# A minibinder against a carboxymuconolactone decarboxylase family protein

The target is a bacterial carboxymuconolactone decarboxylase family protein.

Target sequence: MPSQELPSHYLYERQEHREFIDAVEHLGKVVRKAGPIEEKSAHLIQLAAAIAIDSEGAAHSHVRRALACGASPEEIFHSIILLTSTLGYPTVSKALSWAEDVIPGRGDGADAMSQSPSQDLH

Starting binder sequence: SARRLIAQFEEVRDAFKRLARENGGDDILKADAKFLNVVISFARKGKITLRKQEKLLKDMTGILRAFQAQ

Predicted starting complex, target first:
Amino acid sequence: MPSQELPSHYLYERQEHREFIDAVEHLGKVVRKAGPIEEKSAHLIQLAAAIAIDSEGAAHSHVRRALACGASPEEIFHSIILLTSTLGYPTVSKALSWAEDVIPGRGDGADAMSQSPSQDLH
Amino acid sequence: SARRLIAQFEEVRDAFKRLARENGGDDILKADAKFLNVVISFARKGKITLRKQEKLLKDMTGILRAFQAQ
């Protein structure tokens, strides 16, 4: 008989979480394919929903995914600004800060004075 | 240093890629790897401060560890 895998209790726990995670992932795939909206735009829409429910973690995630799909920082900021007449300025101001947490070339006040580093420090 | 941080981003990106393969080509994990490619590109072009790089590296390492702990 092959040696028993240790820890087998750990494997049972992973299996139950795996079924839940698989279902959530499958739902995500289904909704992304349900219509003609391209993936970049879908993440910008989901970003707006994350902002409306005040979910910083979801907002960060959809900003990352939008960037991964080729969204520019300008497109992401504009998507958030569009919400002002719907969600109000205080909510939008907070969401702009959340996007700045993620967007690599923005959100640091020093970026306007940044120079391309010729120094690749060793 | 900037080179050290870029190497660390590459390591974390590769870990997300491996984890995606181990989980049936998971789209969420693949997207995190693609995001890190965007960050690496900005860092190589000098378009991101070292402070911002350190923050992003910390955040993405935390996300990676959360996936690995499951």
């Amino acid at each position: 008989m092959p040696s028993q895998e240790l820890p087998s209790h750990y494997l049972y726990e992973r299996q139950e979480h795996r079924e839940f995670i698989d279902a959530v992932e499958h739902l995500g795939k289904v909704v992304r394919k349900a219509g003609p909206i391209e993936e970049k735009s879908a993440h910008l829409i989901q970003l707006a929903a994350a902002i409306a429910i005040d979910s910083e973690g979801a907002a960060h995630s959809h900003v990352r995914r939008a960037l991964a799909c080729g969204a520019s920082p300008e497109e992401i900021f504009h998507s958030i600004i569009l919400l002002t007449s719907t969600l109000g300025y205080p909510t939008v101001s907070k969401a702009l800060s959340w996007a700045e947490d993620v967007i690599p070339g923005r959100g640091d006040g020093a970026d306007a004075m940044s120079q391309s580093p010729s120094q690749d420090l060793h | 240093s900037a080179r050290r941080l870029i190497a660390q981003f590459e390591e974390v990106r590769d870990a997300f890629k491996r984890l995606a393969r181990e989980n049936g080509g998971d789209d969420i994990l693949k997207a995190d790897a693609k995001f890190l490619n965007v960050v690496i590109s900005f860092a190589r072009k000098g378009k991101i401060t070292l402070r911002k790089q350190e923050k992003l590296l910390k955040d993405m390492t935390g996300i990676l560890r959360a996936f690995q702990a499951q």

Every structure and outcome here reflects a computed view of the interface rather than a laboratory measurement.

## The surface around target R64 and V102

In the K52→M variant, the binder's predicted hold on the target is far weaker. Binder K52, in helix 3, hydrogen-bonds to the backbone of target E100, I103 and R106, where a helix gives way to a loop. With methionine, the binder cannot be placed reliably, probably because it loses the charged amino group that engages those backbone carbonyls. K52 stays.

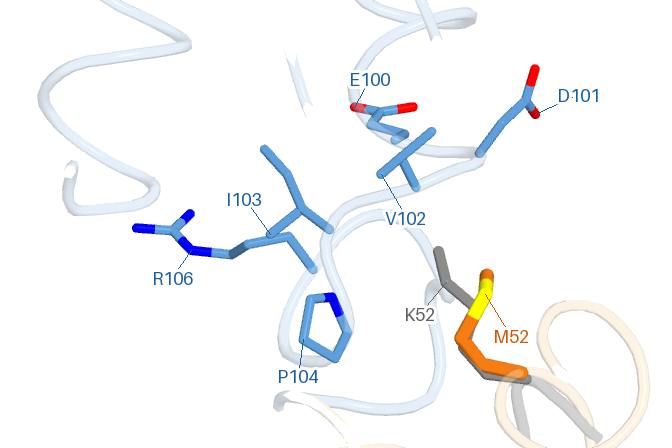
K52→M is laid onto the earlier pose beside target E100, I103 and R106, with the old side chain gray, the new one orange and target residues blue. In every panel, a dashed line is a polar contact in that particular model; the text counts only contacts that most of the models share.

The predicted effect of F35→E on binding is strongly unfavorable. Binder F35, in helix 2, rests against target R64, L67 and V102, whereas the glutamate variant has no dependable docked position. A carboxylate is presumably a poor substitute for a ring beside leucine and valine, even with an arginine nearby. The starting design is retained.

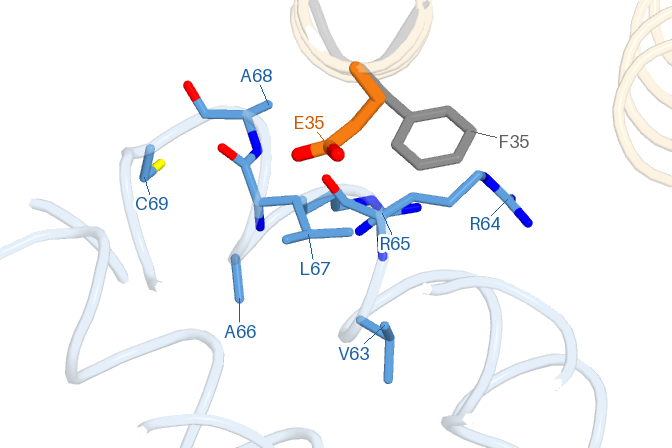
F35→E is laid onto the earlier pose near target R64, L67 and A68.

For F35→Y, the computed verdict is stabilizing for binding. Tyrosine preserves the packing against target R64, L67 and V102 and adds a hydrogen bond to the V102 backbone, a likely source of the gain. The binder also shifts: its I28, K52 and I63 meet target E25, D108 and P7, respectively, while its D27 and D32 lose salt bridges to target R32 and R64. This becomes the best design so far.

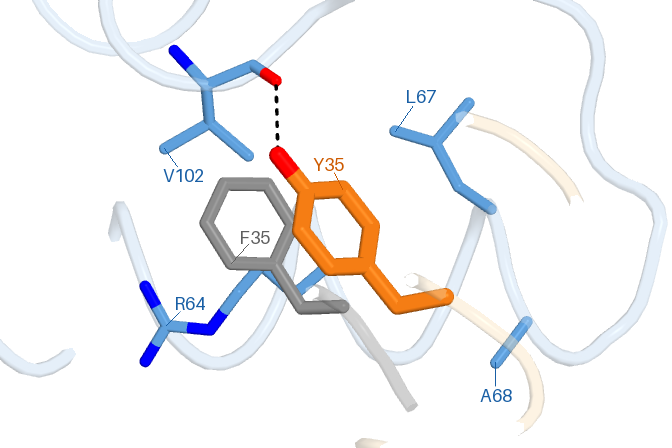
F35→Y is shown with target R64, L67, A68 and V102.

With M60→H, the binder's modelled hold is weaker than that of the best design so far. Binder M60, in helix 3, lies against target R64, which histidine only grazes in a shifted complex. A flexible, nonpolar chain may follow the arginine's long side chain better than a rigid ring does. M60 is kept.

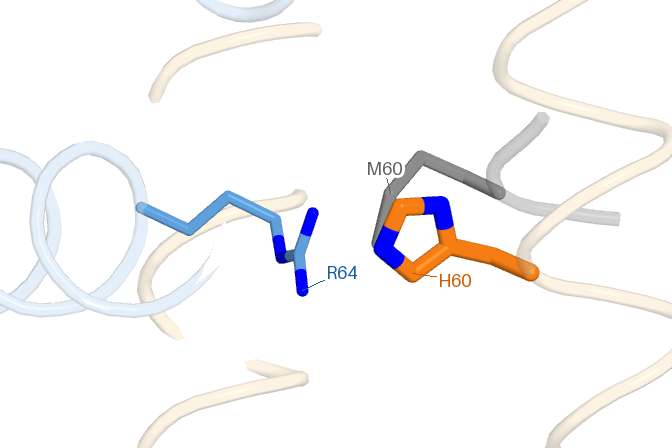
M60→H is shown beside target R64.

The expected effect of Y35→I on binding is strongly unfavorable. Without the tyrosine that lies against target R64, L67 and V102, no convincing complex emerges. Since isoleucine is nonpolar, this suggests that the site needs the reach and flat shape of a ring as well as hydrophobicity. Binder Y35 stays.

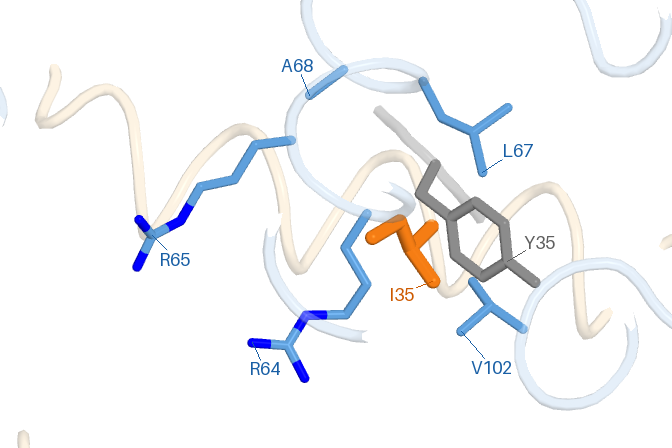
Y35→I is shown among target R64, L67 and V102.

## Binder helix 3 and the amino terminus

For K58→H, the computed verdict is roughly neutral for binding. Neither side chain at this helix 3 position makes a lasting contact with the target, which fits the lack of effect. The substitution is not carried forward.

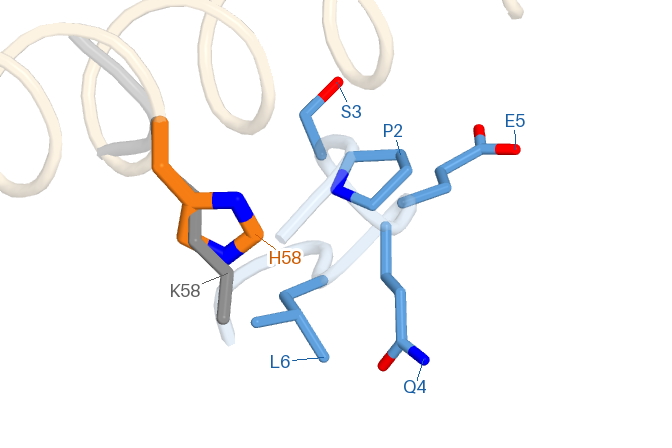
K58→H is shown with the target segment from P2 to L6.

In the L56→Y variant, the predicted hold is far weaker. Binder L56, in helix 3, only brushes target D101 and V102 in the best design so far. Tyrosine lies against target V102 and P104 and hydrogen-bonds to the backbone of target I103. However, the binder moves, and its K52 loses a hydrogen bond to target R106 and contact with target D108. The larger ring may gain its contacts at a neighbor's expense, and leucine is retained.

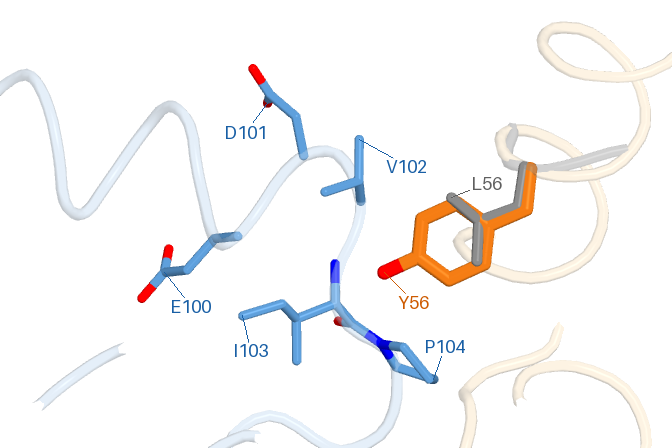
L56→Y is shown near target V102, I103 and P104, with the old binder laid onto the new pose.

The predicted effect of S1→Y on binding is essentially null. The binder's first residue has no persistent target partner as either serine or tyrosine. The complex shifts and binder T49 parts from target D108, apparently at little cost. Serine stays.

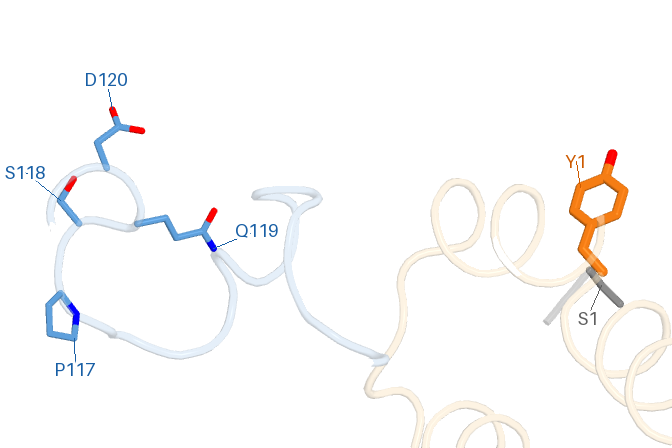
S1→Y is shown with target P117, S118, Q119 and D120.

## The surface around target R65 and E25

For A31→S, the computed verdict is stabilizing for binding. Binder A31, in helix 2, hardly reaches target R65 and A68. Serine sits against target R65 and hydrogen-bonds to it, while binder D32 gains a salt bridge to the same arginine. A small hydroxyl group seems to supply a polar partner without crowding the site. This is now the best design so far.

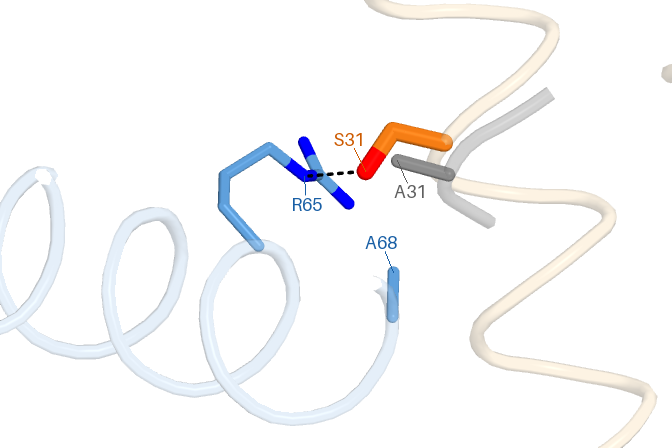
A31→S is shown beside target R65 and A68.

In the variant combining I28→V, I48→R and D59→Y, the predicted hold is weaker. Binder position 28, in helix 2, trades packing against target E25 for a backbone hydrogen bond to target R65, and loop position 48 loses its contact with target P104. In binder helix 3, Y59 reaches target R64 and V102, where aspartate had no steady partner. Binder K52 also loses hydrogen bonds to target D101 and R106. The losses along the target loop may outweigh the gains, but no substitution can be blamed alone, and none is kept.

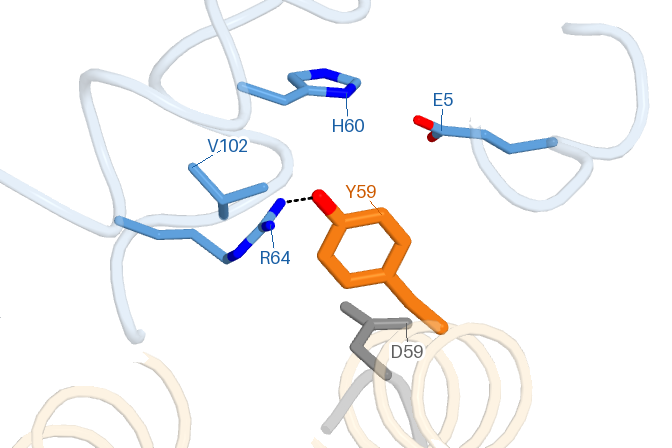
D59→Y is shown with target E5, H60, R64 and V102.

The modelled effect of M60→Y on binding is strongly unfavorable. Methionine's packing against target R64 gives way to glancing contact with target P7 and R64. The binder shifts, and its Q70 separates from target R14. As with histidine, a ring appears to fit poorly here, and methionine stays.

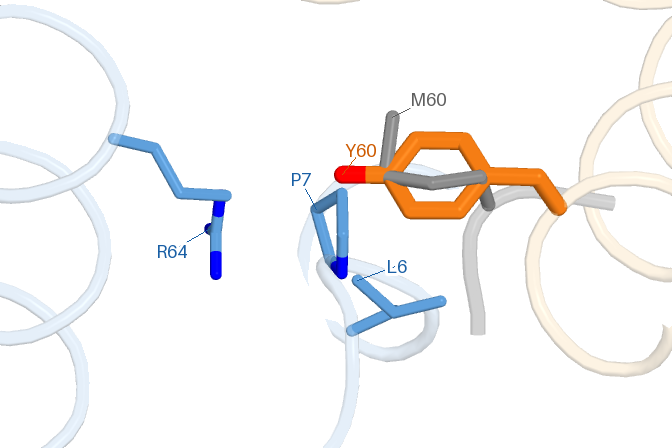
M60→Y is shown near target L6, P7 and R64.

For Y35→F, I63→V and Q68→E together, the computed verdict is destabilizing for binding. Phenylalanine retains the ring packing but lacks the hydrogen bond to target V102. In binder helix 3, the shorter V63 loses contact with target P7, while position 68 has no steady partner in either form. The result agrees with the earlier preference for tyrosine, although the other substitutions and a shift of the binder may contribute. All are set aside.

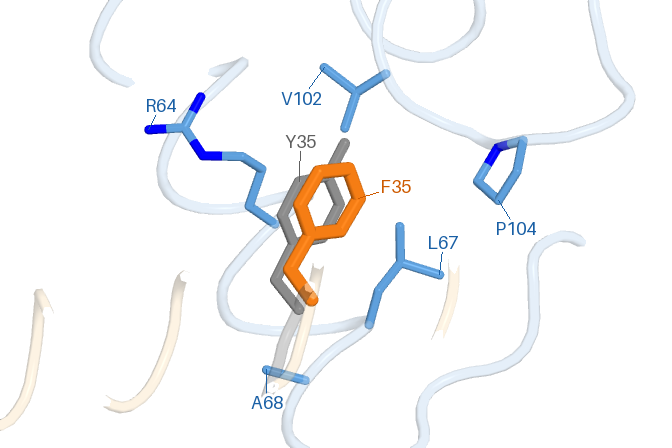
Y35→F is shown among target R64, L67, V102 and P104.

With D26→N, I48→V and F67→R, the binder's predicted hold is stronger. Asparagine removes a negative charge from a binder loop near target E25. In helix 3, binder position 67 exchanges packing against target L11 for a salt bridge to that same glutamate. Binder V48 preserves contact with target P104, though the complex shifts and binder Q70 leaves target R14. Better charge matching is a plausible explanation, but the individual contributions are unresolved. All three substitutions enter the best design so far.

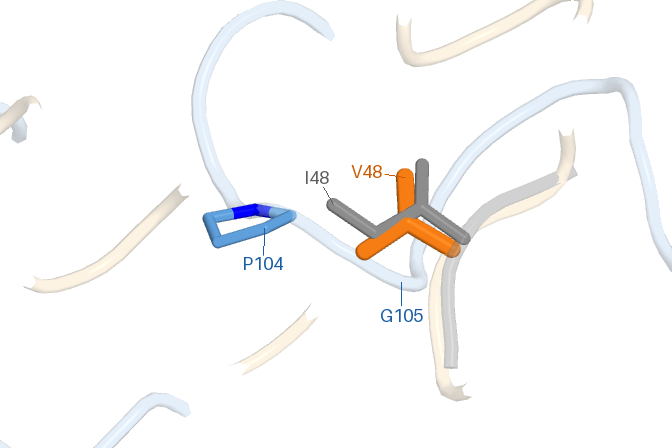
I48→V is shown beside target P104 and G105.

## The binder face against target A68 and P104

The expected effect of Y35→K on binding is strongly unfavorable. Lysine replaces the ring lying against target R64, L67 and V102, and the binder no longer docks with any certainty. Loss of the ring is the likely cause, perhaps compounded by repulsion from the arginine. Tyrosine is retained.

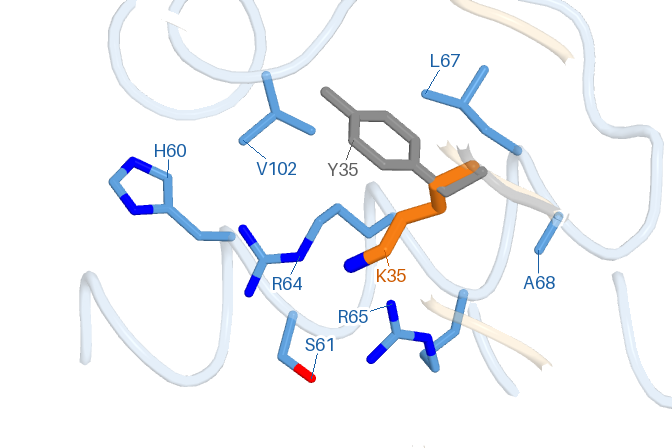
Y35→K is laid onto the earlier pose near target R64, L67 and V102.

For K34→R, the computed verdict is about neutral for binding. Both long, positive side chains reach from binder helix 2 to rest on target A68, so they appear interchangeable. The design keeps lysine.

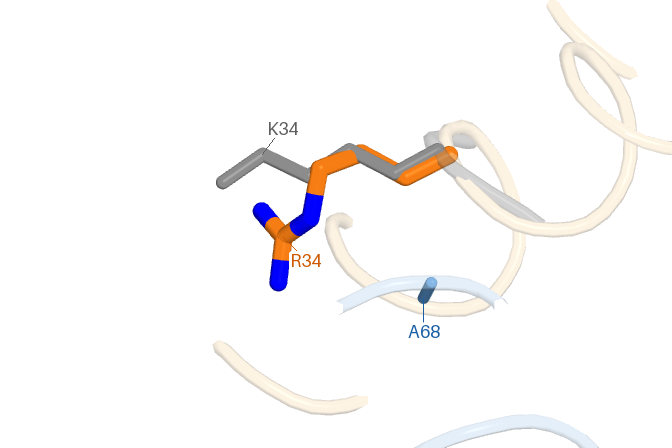
K34→R is shown beside target A68.

When L56→Y is made in the current design, the predicted hold is weaker. Leucine now sits against target V102 and P104, and tyrosine adds packing and a backbone hydrogen bond at target I103. The binder again moves, gaining a backbone hydrogen bond between its K47 and target G105. Meanwhile, binder D32 loses its salt bridge to target R64, and binder K55 its hydrogen bond to target D101. In both backgrounds, the extra bulk seems to disturb contacts elsewhere, and leucine stays.

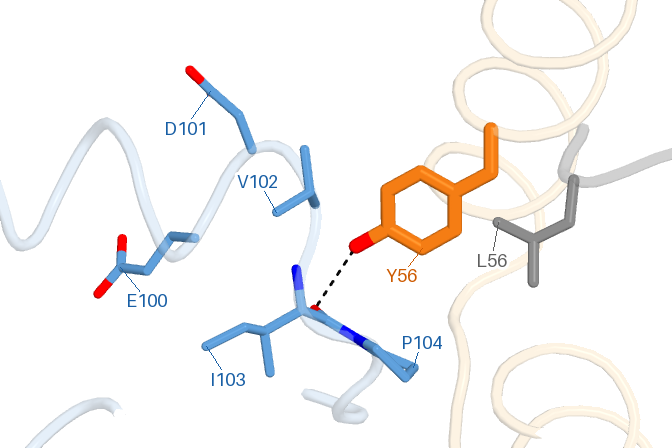
L56→Y is shown with the target segment from E100 to P104.

The predicted joint effect of D32→Y, Y35→Q and V38→I on binding is strongly unfavorable. These helix 2 substitutions remove the carboxylate paired with target R64 and R65, replace the ring beside target V102, and enlarge a residue that skims target L67 and P104. No reliable complex results. The failure resembles other losses of the ring at binder position 35, but cannot be assigned to that alone. None is kept.

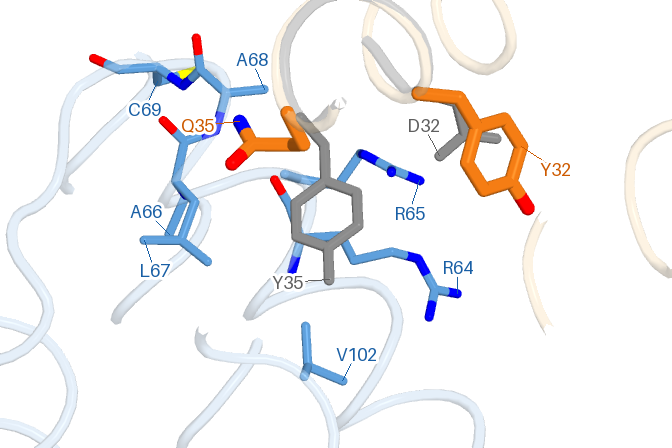
Y35→Q and D32→Y are laid onto the earlier pose near target R64, R65, L67 and V102.

For I28→T, S31→E and D32→A, the computed verdict is strongly destabilizing for binding. Beforehand, binder I28 lies against target E25, binder S31 hydrogen-bonds to target R65, and binder D32 pairs with target R64 and R65. Afterward, the binder's placement is too uncertain to assign contacts. This end of helix 2 appears to matter as a group, and it is left as it was.

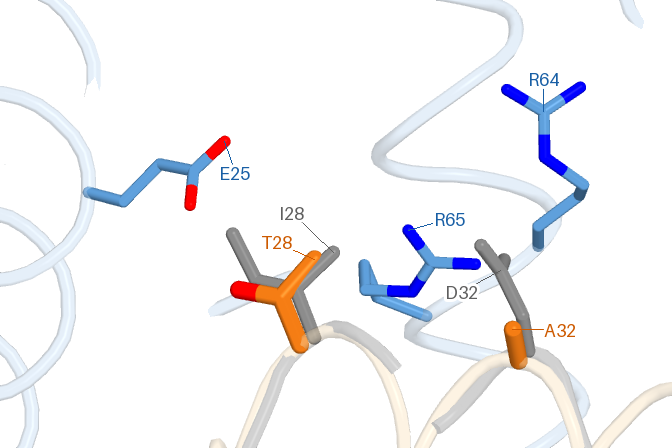
I28→T and D32→A are laid onto the earlier pose beside target E25, R64 and R65.

In the F42→M variant, the modelled hold is essentially unchanged. Both side chains extend from binder helix 2 onto target P104, suggesting that this contact needs nonpolar surface but not necessarily a ring. Phenylalanine stays.

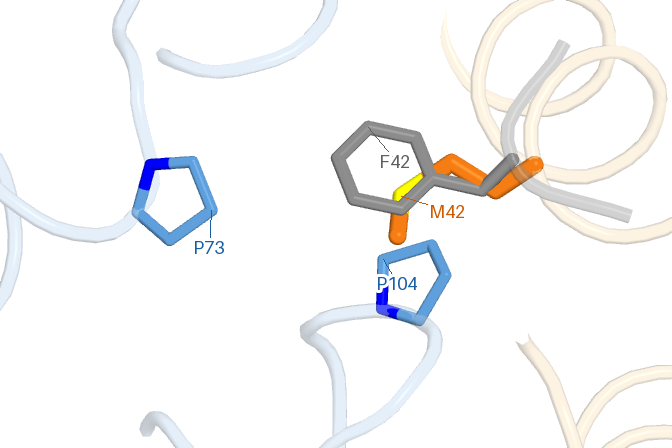
F42→M is shown with target P73 and P104.

## The whole interface

The best design overall carries D26→N, A31→S, F35→Y, I48→V and F67→R. Its interface is modelled with confidence, and its predicted binding ranks far above that of the start.

Final binder sequence: SARRLIAQFEEVRDAFKRLARENGGNDILKSDAKYLNVVISFARKGKVTLRKQEKLLKDMTGILRARQAQ

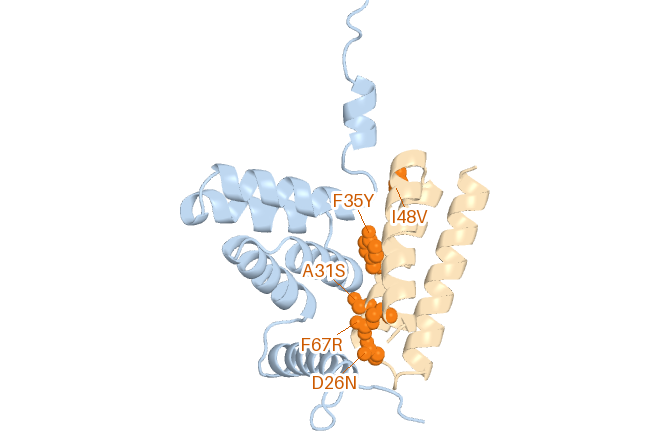
The final complex shows the target in pale blue and the binder in pale orange, with side chains that differ from the start as orange spheres.

The predictions favor an aromatic ring at binder position 35 against target R64, L67 and V102, preferably tyrosine, which also bonds to the target backbone. They favor lysine at binder position 52 for the backbone where the target helix ends. Nonpolar side chains support these anchors: methionine at binder position 60 on target R64, and leucine at 56, valine at 48 and phenylalanine or methionine at 42 around target P104.

Among the polar contacts, the favored design offers S31 to target R65 and D32 to target R64 and R65. Near target E25, it presents neutral N26 and positive R67, although that pairing is supported only as part of a combined variant. The predictions argue against nonaromatic residues at binder position 35, loss of the amino group at 52, rings at 60, and the bulk of tyrosine at 56, even when it adds contacts of its own.